# Shaping a minibinder for a nucleotidyltransferase domain

The target, a nucleotidyltransferase domain-containing protein from an Alphaproteobacteria bacterium: MHTISEPFEAARFAASVVRRHIPDPSYKVFLFGSRADGSAHERSDIDIGIEGPAPVASAILAAIEDDLEEAPTLYSFDFVDFSRLPEKVRQVAQTRTSL

The starting binder, 84 residues with two helices: SELRERLVEIMERIFELFFEWFYELLSAIVEAIKEAARAEGDPEEEEEEEDEEAERIKIWLSFMFYKLMRRVRRAIRRRLFRRA

Structure prediction before any mutation:
């Protein structure tokens, strides 16, 4: 079994999981937080965001979260639907890396 | 699986309400602190800088709370529900 050890490769894997559930290109999948702005420590979580024209259905979010928990990586993911965040709170993702 | 989907949606709605409540609670706390500071005679210009810092902290705390609540929601869901 291959374990993903590079943070950006883990992020790309997470994005592929998301795209399996949400293939619609109007939804943008991105890396944000400390991994995107370069301030991450070796043990930092990987923050994955999605933002689209409507909030993602709760069942789809849950399925994505379950699949990310099974990922073959040492990293923990935080998966956030920005369409569900209050507008002011979305400022946490000022730096985004498109995935 | 229809029942499970309904229960998941109800759980998610409850946590959205908790998140909105938490944001309002932080706003009330910030206002109480600002009123206490005015009673102590803090300058208006320092108060404006403190307001901007308080807003950034409120946003950061709200996001941390959102992340915590997502972890709690997932733990509850995995223990109480099964995937279809």
């Amino acid at each position: 079994m291959h374990t993903i050890s590079e943070p950006f490769e883990a992020a790309r894997f997470a994005a592929s999981v998301v795209r399996r559930h949400i293939p619609d290109p109007s939804y943008k999948v991105f890396l944000f937080g400390s991994r995107a702005d370069g301030s991450a420590h070796e043990r930092s979580d990987i923050d994955i965001g999605i933002e689209g024209p409507a909030p993602v259905a709760s069942a789809i979010l849950a399925a994505i979260e379950d699949d990310l928990e099974e990922a073959p990586t040492l990293y923990s993911f935080d998966f956030v639907d920005f369409s569900r965040l209050p507008e002011k709170v979305r400022q946490v993702a000022q730096t985004r890396t498109s995935l | 699986s229809e029942l499970r989907e309904r229960l998941v949606e109800i759980m998610e709605r409850i946590f959205e309400l908790f998140f909105e409540w938490f944001y309002e609670l932080l706003s009330a706390i910030v206002e109480a602190i600002k009123e206490a500071a005015r009673a102590e005679g803090d300058p208006e210009e320092e108060e404006e800088e403190e307001d901007e810092e308080a807003e950034r902290i409120k946003i950061w705390l709200s996001f941390m709370f959102y992340k915590l609540m997502r972890r709690v929601r997932r733990a509850i869901r995995r223990r109480l529900f099964r995937r279809a």

The target's site combines a hydrophobic patch (Phe32, Val80, Phe82, Leu85, Pro86, Val89, Val92), acidic residues (Asp45, Asp47, Glu65, Asp66, Glu69, Asp78) and the basic Arg84 and Lys88. Every structure and outcome here comes from a computational prediction, not an experiment.

Each variant edits the binder and is compared with the working design, the best so far. Initially that is the starting binder, which has no reliable placement on the target.

## Along the second helix

What does Arg74Tyr do, replacing a binder arginine that has no assignable contacts?

Result: It is predicted to be neutral and is not kept. Tyr74 lies against target Glu65 and Asp66 and hydrogen-bonds to the latter, without an overall gain.

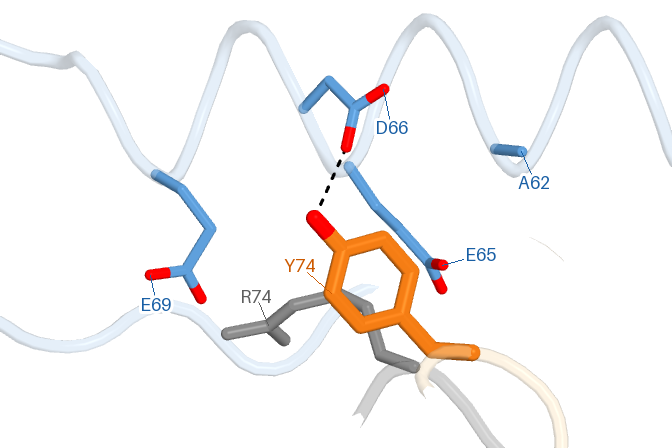
Arg74Tyr, with the old side chain in gray, the new one in orange, and target Ala62, Glu65, Asp66 and Glu69 in blue. These views use one predicted model apiece and draw its polar contacts as dashes; the discussion ignores those that don't recur across predictions.

How does Phe63Leu + Arg70Met fare, removing a ring and a charge whose partners are also undefined?

Result: The variant scores about level, so the working design stands. Leu63 meets target Val92, while Met70 finds no consistent partner.

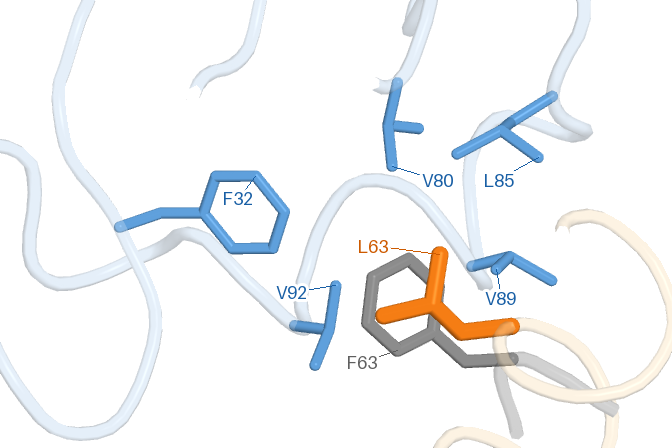
Phe63Leu beside target Phe32, Val80, Leu85, Val89 and Val92.

What about Arg78Tyr + Arg83Glu, changing arginines with no established contacts late in the helix and in the tail?

Result: The pair is predicted to be neutral and is left behind. The binder's placement remains uncertain.

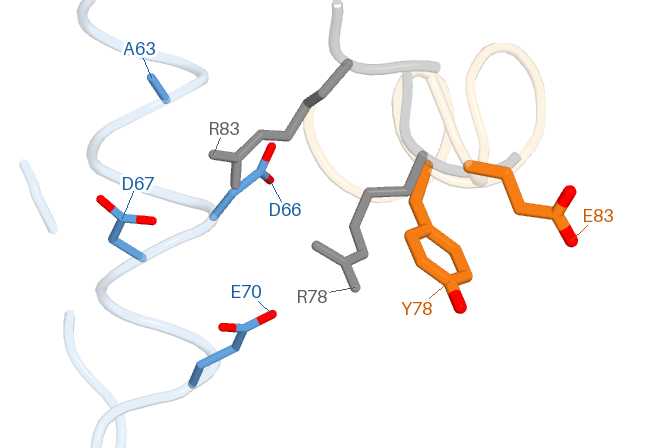
Arg78Tyr + Arg83Glu with target Ala63, Asp66, Asp67 and Glu70.

What happens with Ile57Glu, which swaps a hydrophobic residue, likewise without defined contacts, for an acid?

Result: It scores above the working design and is carried forward. The binder now has a defined pose, although Glu57 itself has no lasting target contact. The edit may favor one helix arrangement over others, but contacts do not explain the gain.

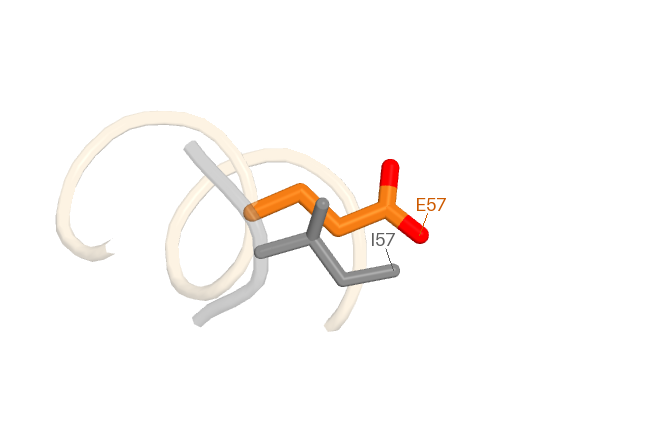
Ile57Glu, with no target residue near enough to draw.

## The hydrophobic patch

In the second helix, Ile59 rests on target Lys88 and Val89, and Tyr66 on target Val80 and Leu85. What does Ile59Ala + Tyr66Ala do?

Result: It is predicted to be deleterious. Both alanines only graze the target. Binder Ser62 picks up target Val89, and binder Phe63 trades target Val80 for Phe82, apparently too little to replace the lost bulk.

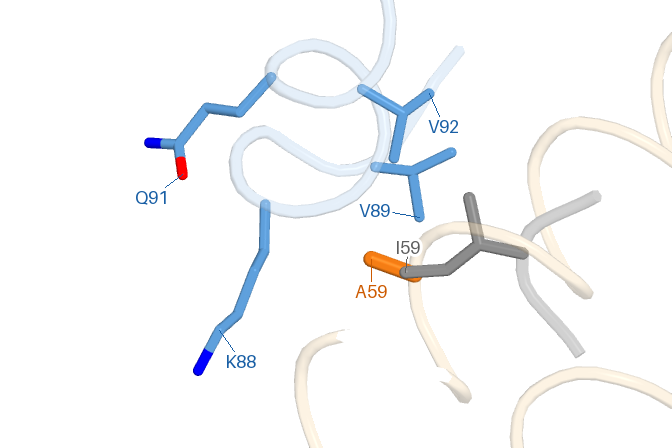
Ile59Ala near target Lys88, Val89, Gln91 and Val92.

Binder Val8 skims target Ser58 and Ala62, binder Tyr23 covers target Pro86 and Val89, and binder Phe63 sits amid the patch. How does Val8Ile + Tyr23His + Phe63Tyr compare?

Result: It scores below the working design, and no reliable pose remains. More polar rings may suit this nonpolar surface poorly, though the edits cannot be separated.

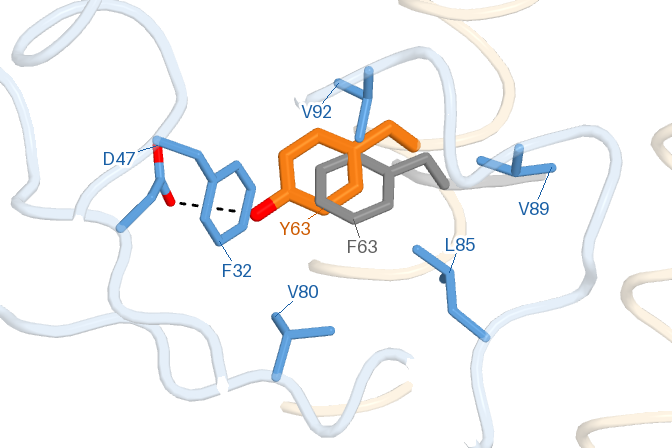
Phe63Tyr among target Phe32, Asp47, Val80, Leu85, Val89 and Val92.

## The charged rim and its neighbors

Glu16, in the binder's first helix, forms a salt bridge with target Arg84, while binder Arg74 touches target Glu65 and pairs with Glu69. What follows from Glu16Thr + Arg74Lys?

Result: The combination is predicted to be deleterious. Lys74 keeps the bridge to target Glu69, but Thr16 hardly reaches Arg84, and binder Glu55 loses its bridge to target Lys88. The missing charge pairs are a plausible cause.

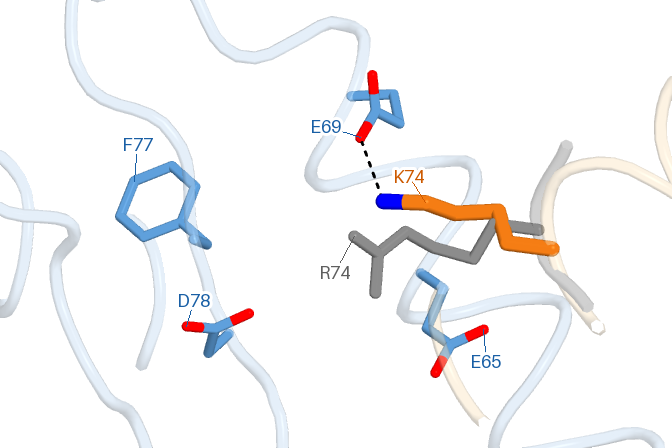
Arg74Lys with target Glu65, Glu69, Phe77 and Asp78.

Binder Arg70 pairs with target Glu65, and binder Arg71 with target Asp45 and Asp78. What if Glu16Leu + Arg70Val + Arg71His replaces both, along with the partner of target Arg84?

Result: This scores below the working design. Leu16 and Val70 only brush the former partners, and His71 hydrogen-bonds to target Asp78. New bridges from binder Glu12 and Arg73 to target Arg84 and Glu65, respectively, seem not to compensate.

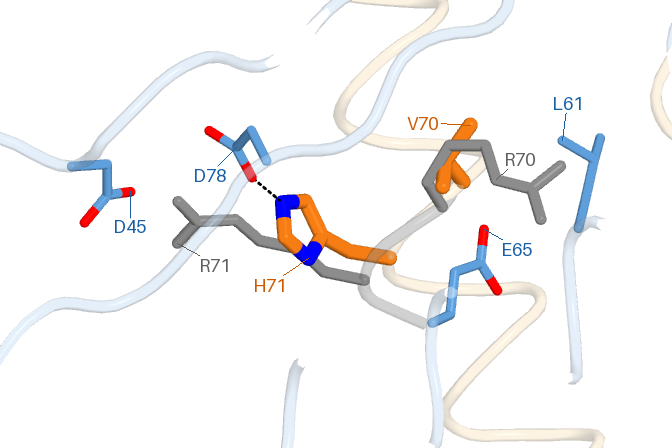
Arg70Val + Arg71His near target Asp45, Leu61, Glu65 and Asp78.

Binder Phe19 leans on target Pro86, and binder Arg74 still engages target Glu65 and Glu69. Where does Phe19Trp + Arg74Tyr land?

Result: Predicted to be beneficial, the pair joins the working design. Trp19 spans target Leu85 and Pro86, Tyr74 lies against target Asp66 and Glu69, and binder Phe63 gains target Phe82. The larger indole may cover the patch better. Arg74Tyr was neutral alone, but in a different background, so the credit stays shared.

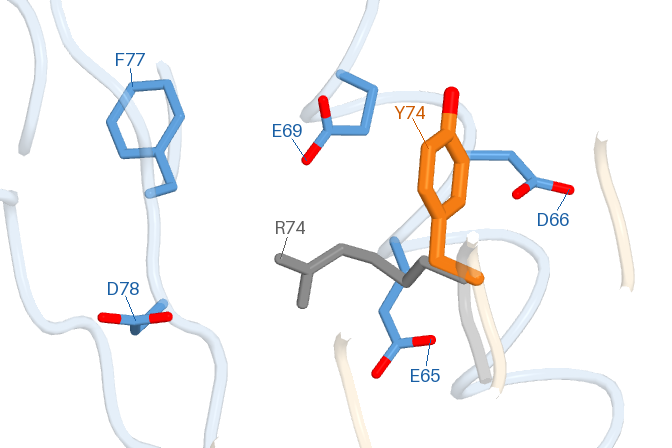
Arg74Tyr alongside target Glu65, Asp66, Glu69, Phe77 and Asp78.

Binder Glu12 touches target Ser58 near the like-charged Glu65, binder Ala37 has no regular partner, and binder Glu55 pairs with target Lys88. What does Glu12Asp + Ala37Val + Glu55Asp do?

Result: It scores far above the working design, and all three edits are kept. Asp12 sits against target Ser58, hydrogen-bonds to it and bridges to Arg84, which binder Glu16 now also packs against. Val37 and Asp55 make no lasting target contact, and binder Arg70 and Arg73 end up near the like-charged target Arg84. The shorter acid at 12 plausibly exchanges repulsion for attraction, but its contribution is not isolated.

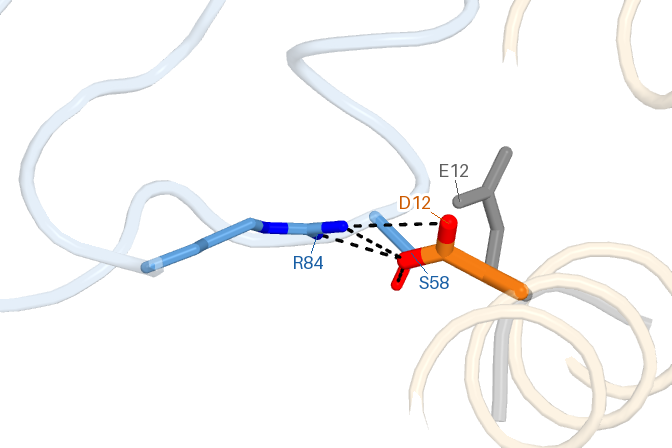
Glu12Asp with target Ser58 and Arg84.

## The binder's aromatic face

Binder Glu16 holds target Arg84, while binder Trp19 and Tyr23 together cover target Leu85, Pro86 and Val89. How does Glu16Asp + Trp19Tyr + Tyr23Leu fare?

Result: It is predicted to be strongly deleterious. Asp16 keeps its bridge, but Tyr19 only skims the patch and Leu23 retains just target Pro86. Despite some new second-helix contacts, binder Asp12 and Lys67 lose their bridges to target Arg84 and Asp47. Smaller side chains may let the interface shift.

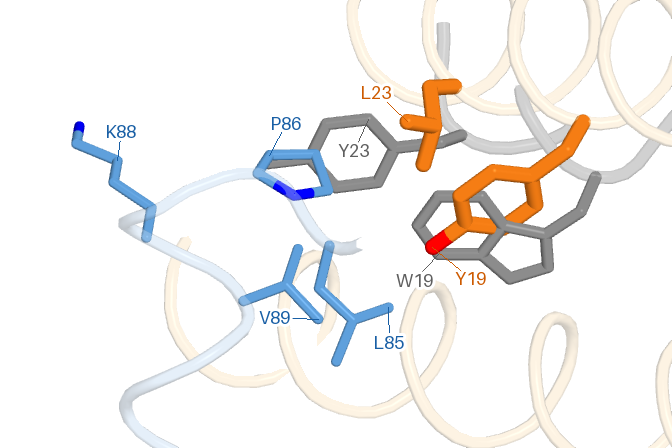
Trp19Tyr + Tyr23Leu over target Leu85, Pro86, Lys88 and Val89.

What about Glu16Tyr + Tyr66Val + Tyr74Asn? The old residues contact, in turn, target Arg84, the Val80 and Leu85 surface, and the acids Glu65 and Glu69.

Result: The variant scores far below the working design and cannot be placed with confidence. Removing two rings and a salt bridge together probably strips too much support.

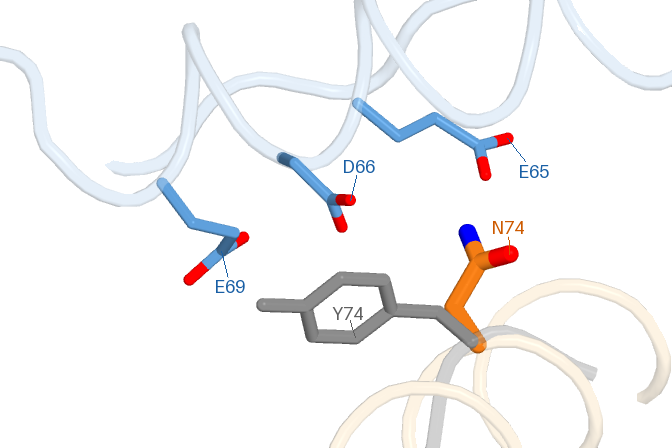
Tyr74Asn, laid onto the earlier design's pose, with target Glu65, Asp66 and Glu69.

Binder Phe63 now touches target Phe32, Val80, Phe82, Leu85, Val89 and Val92. What does Phe63Leu do alone?

Result: This single edit is predicted to be strongly deleterious. Leu63 reaches only target Val89 and Val92, suggesting that the patch needs the ring's breadth as well as its hydrophobicity. The earlier neutral variant containing this edit had no defined interface to lose.

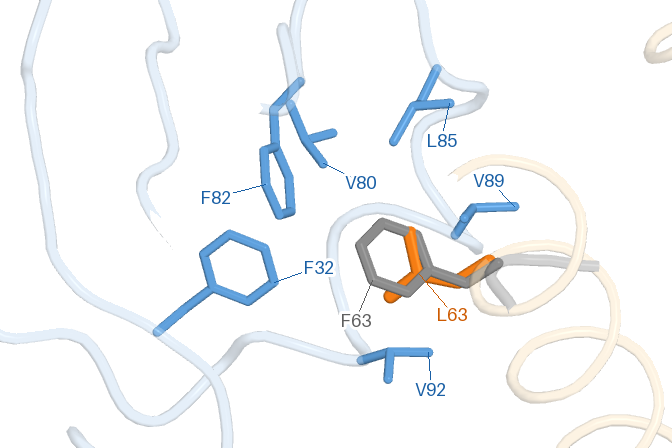
Phe63Leu among target Phe32, Val80, Phe82, Leu85, Val89 and Val92.

How does Phe63Leu + Arg70Met behave in this background, where the ring fills the patch and Arg70 pairs with target Glu65 near Arg84?

Result: It scores far below the working design. Leu63 contacts only target Val80 and Val92, and Met70 grazes target Leu61, Glu65 and Phe79. Binder Arg78 gains a bridge to target Glu69 as binder Asp12 loses its own. Losing the ring could explain the drop by itself.

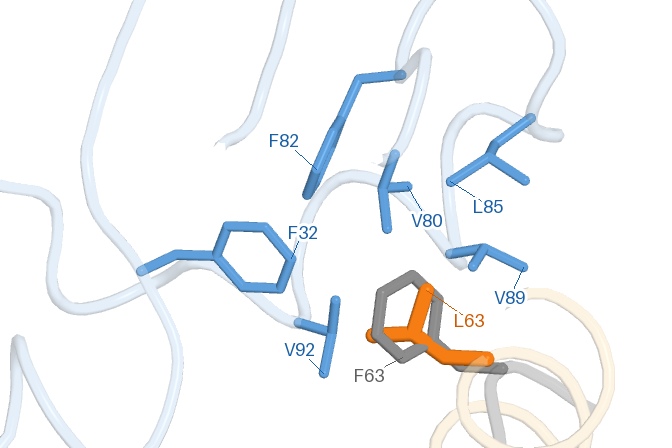
Phe63Leu in the paired variant, with target Phe32, Val80, Phe82, Leu85, Val89 and Val92.

## Across the acidic edge and the patch

Binder Lys67 bridges to target Asp47 and Asp78, binder Arg71 to target Asp45 and Asp78, and binder Glu16 to target Arg84. What comes of Glu16Tyr + Lys67Arg + Arg71Tyr?

Result: The set is predicted to be strongly deleterious. Arg67 keeps the bridges but loses the lysine's packing against target Asp78 and Val80. Tyr71 has no steady partner, and Tyr16 packs against and hydrogen-bonds to target Arg84. Reduced charge pairing is a likely contributor.

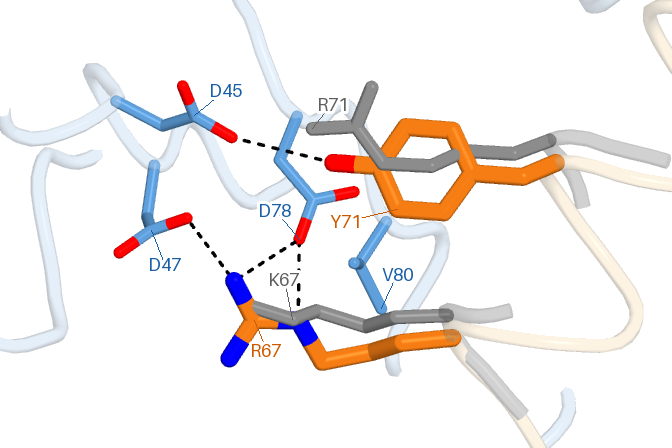
Lys67Arg + Arg71Tyr near target Asp45, Asp47, Asp78 and Val80.

Binder Val8 lightly touches target Ser58 and Ala62, binder Phe63 occupies the patch, and the terminal Ala84 has no consistent contact. What does Val8Leu + Phe63Leu + Ala84Pro do?

Result: It scores far below the working design. Leu8 reaches target Ala59, Pro84 stays unengaged, and Leu63 merely brushes target Phe32 and Leu85. The missing ring is again the likeliest cause.

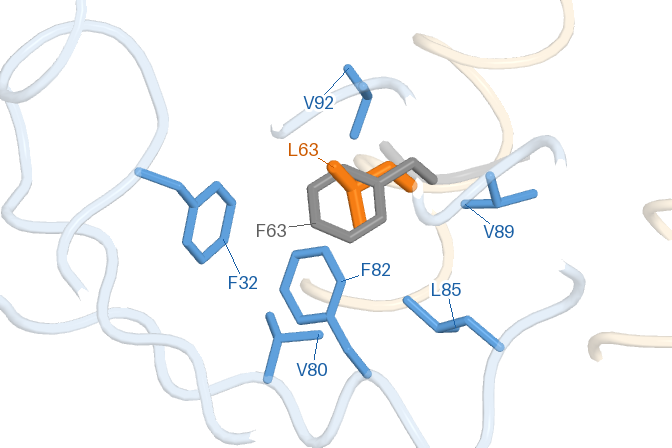
Phe63Leu in the triple variant, with target Phe32, Val80, Phe82, Leu85, Val89 and Val92.

Binder Arg4 lacks a steady partner, whereas Lys67 and Arg70 between them pair with target Asp47, Asp78 and Glu65. How does Arg4His + Lys67Pro + Arg70Phe compare?

Result: Predicted to be strongly deleterious, it leaves no dependable pose. The edits remove charges facing target acids, and proline, which lacks a backbone NH, may also disrupt the helix.

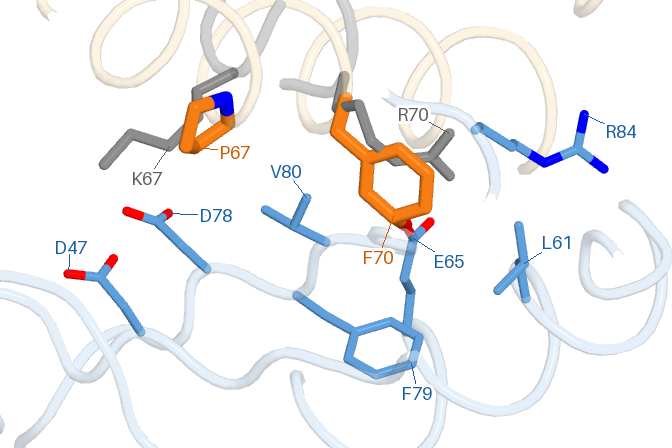
Lys67Pro + Arg70Phe with target residues including Asp47, Glu65, Asp78 and Arg84.

What happens with Asp12Phe + Phe63Tyr, changing the partner of target Ser58 and Arg84 together with the ring in the patch?

Result: The pair scores far below the working design, and its placement is uncertain. Phe12 cannot make the aspartate's polar bonds, and a hydroxyl at 63 may be costly to bury. Either could be responsible.

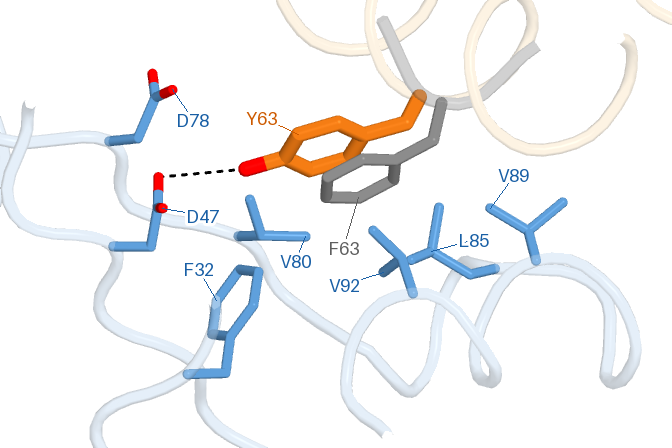
Phe63Tyr with target residues including Phe32, Asp47, Val80, Leu85 and Val92.

Binder Tyr23 lies over target Pro86 and Val89. What does Tyr23Lys do?

Result: It is predicted to be strongly deleterious, and the binder loses its defined pose. A flexible, charged chain is probably a poor substitute for a broad ring here. Variants carrying the smaller histidine or leucine also scored lower.

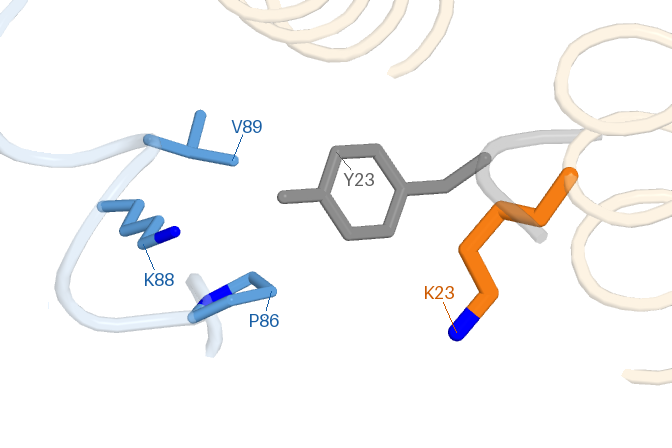
Tyr23Lys beside target Pro86, Lys88 and Val89.

## The whole interface

The best design overall: SELRERLVEIMDRIFELFWEWFYELLSAIVEAIKEAVRAEGDPEEEEEEEDEEADREKIWLSFMFYKLMRRVRYAIRRRLFRRA

It carries Glu12Asp + Phe19Trp + Ala37Val + Glu55Asp + Ile57Glu + Arg74Tyr and scores far above the start, with moderate confidence in its predicted interface.

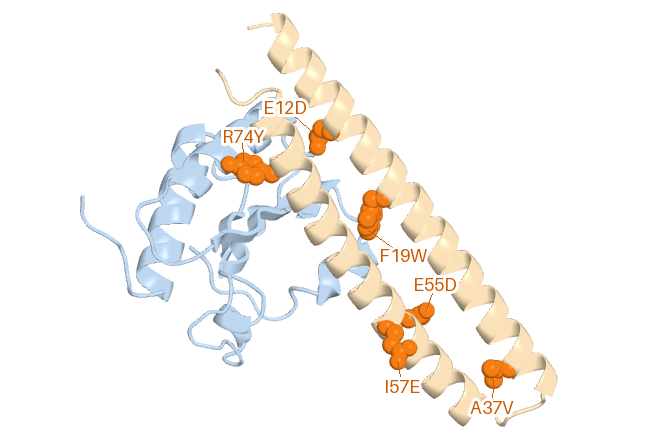
The final complex, with the target pale blue, the binder pale orange and side chains that differ from the start as orange spheres.

The predictions favor aromatic cover for the target's hydrophobic patch, with binder Phe63 at the center, supported by Trp19, Tyr23, Tyr66 and the aliphatic Ile59. Evidence is clearest for Phe63 and Tyr23, each tested alone.

Around that core, they favor complementary charges, judging from combined edits and modelled contacts. Binder Asp12 and Glu16 face target Arg84, binder Lys67 and Arg71 face target Asp45, Asp47 and Asp78, and binder Arg70 and Arg77 face target Glu65 and Asp66. Binder Tyr74 rests on target Glu65 and Glu69. Away from the contacts, glutamate is preferred to isoleucine at binder position 57.

They disfavor shrinking the core rings or making them more polar, neutralizing the charges at binder positions 12, 16, 67, 70 and 71, and probably putting proline inside the second helix.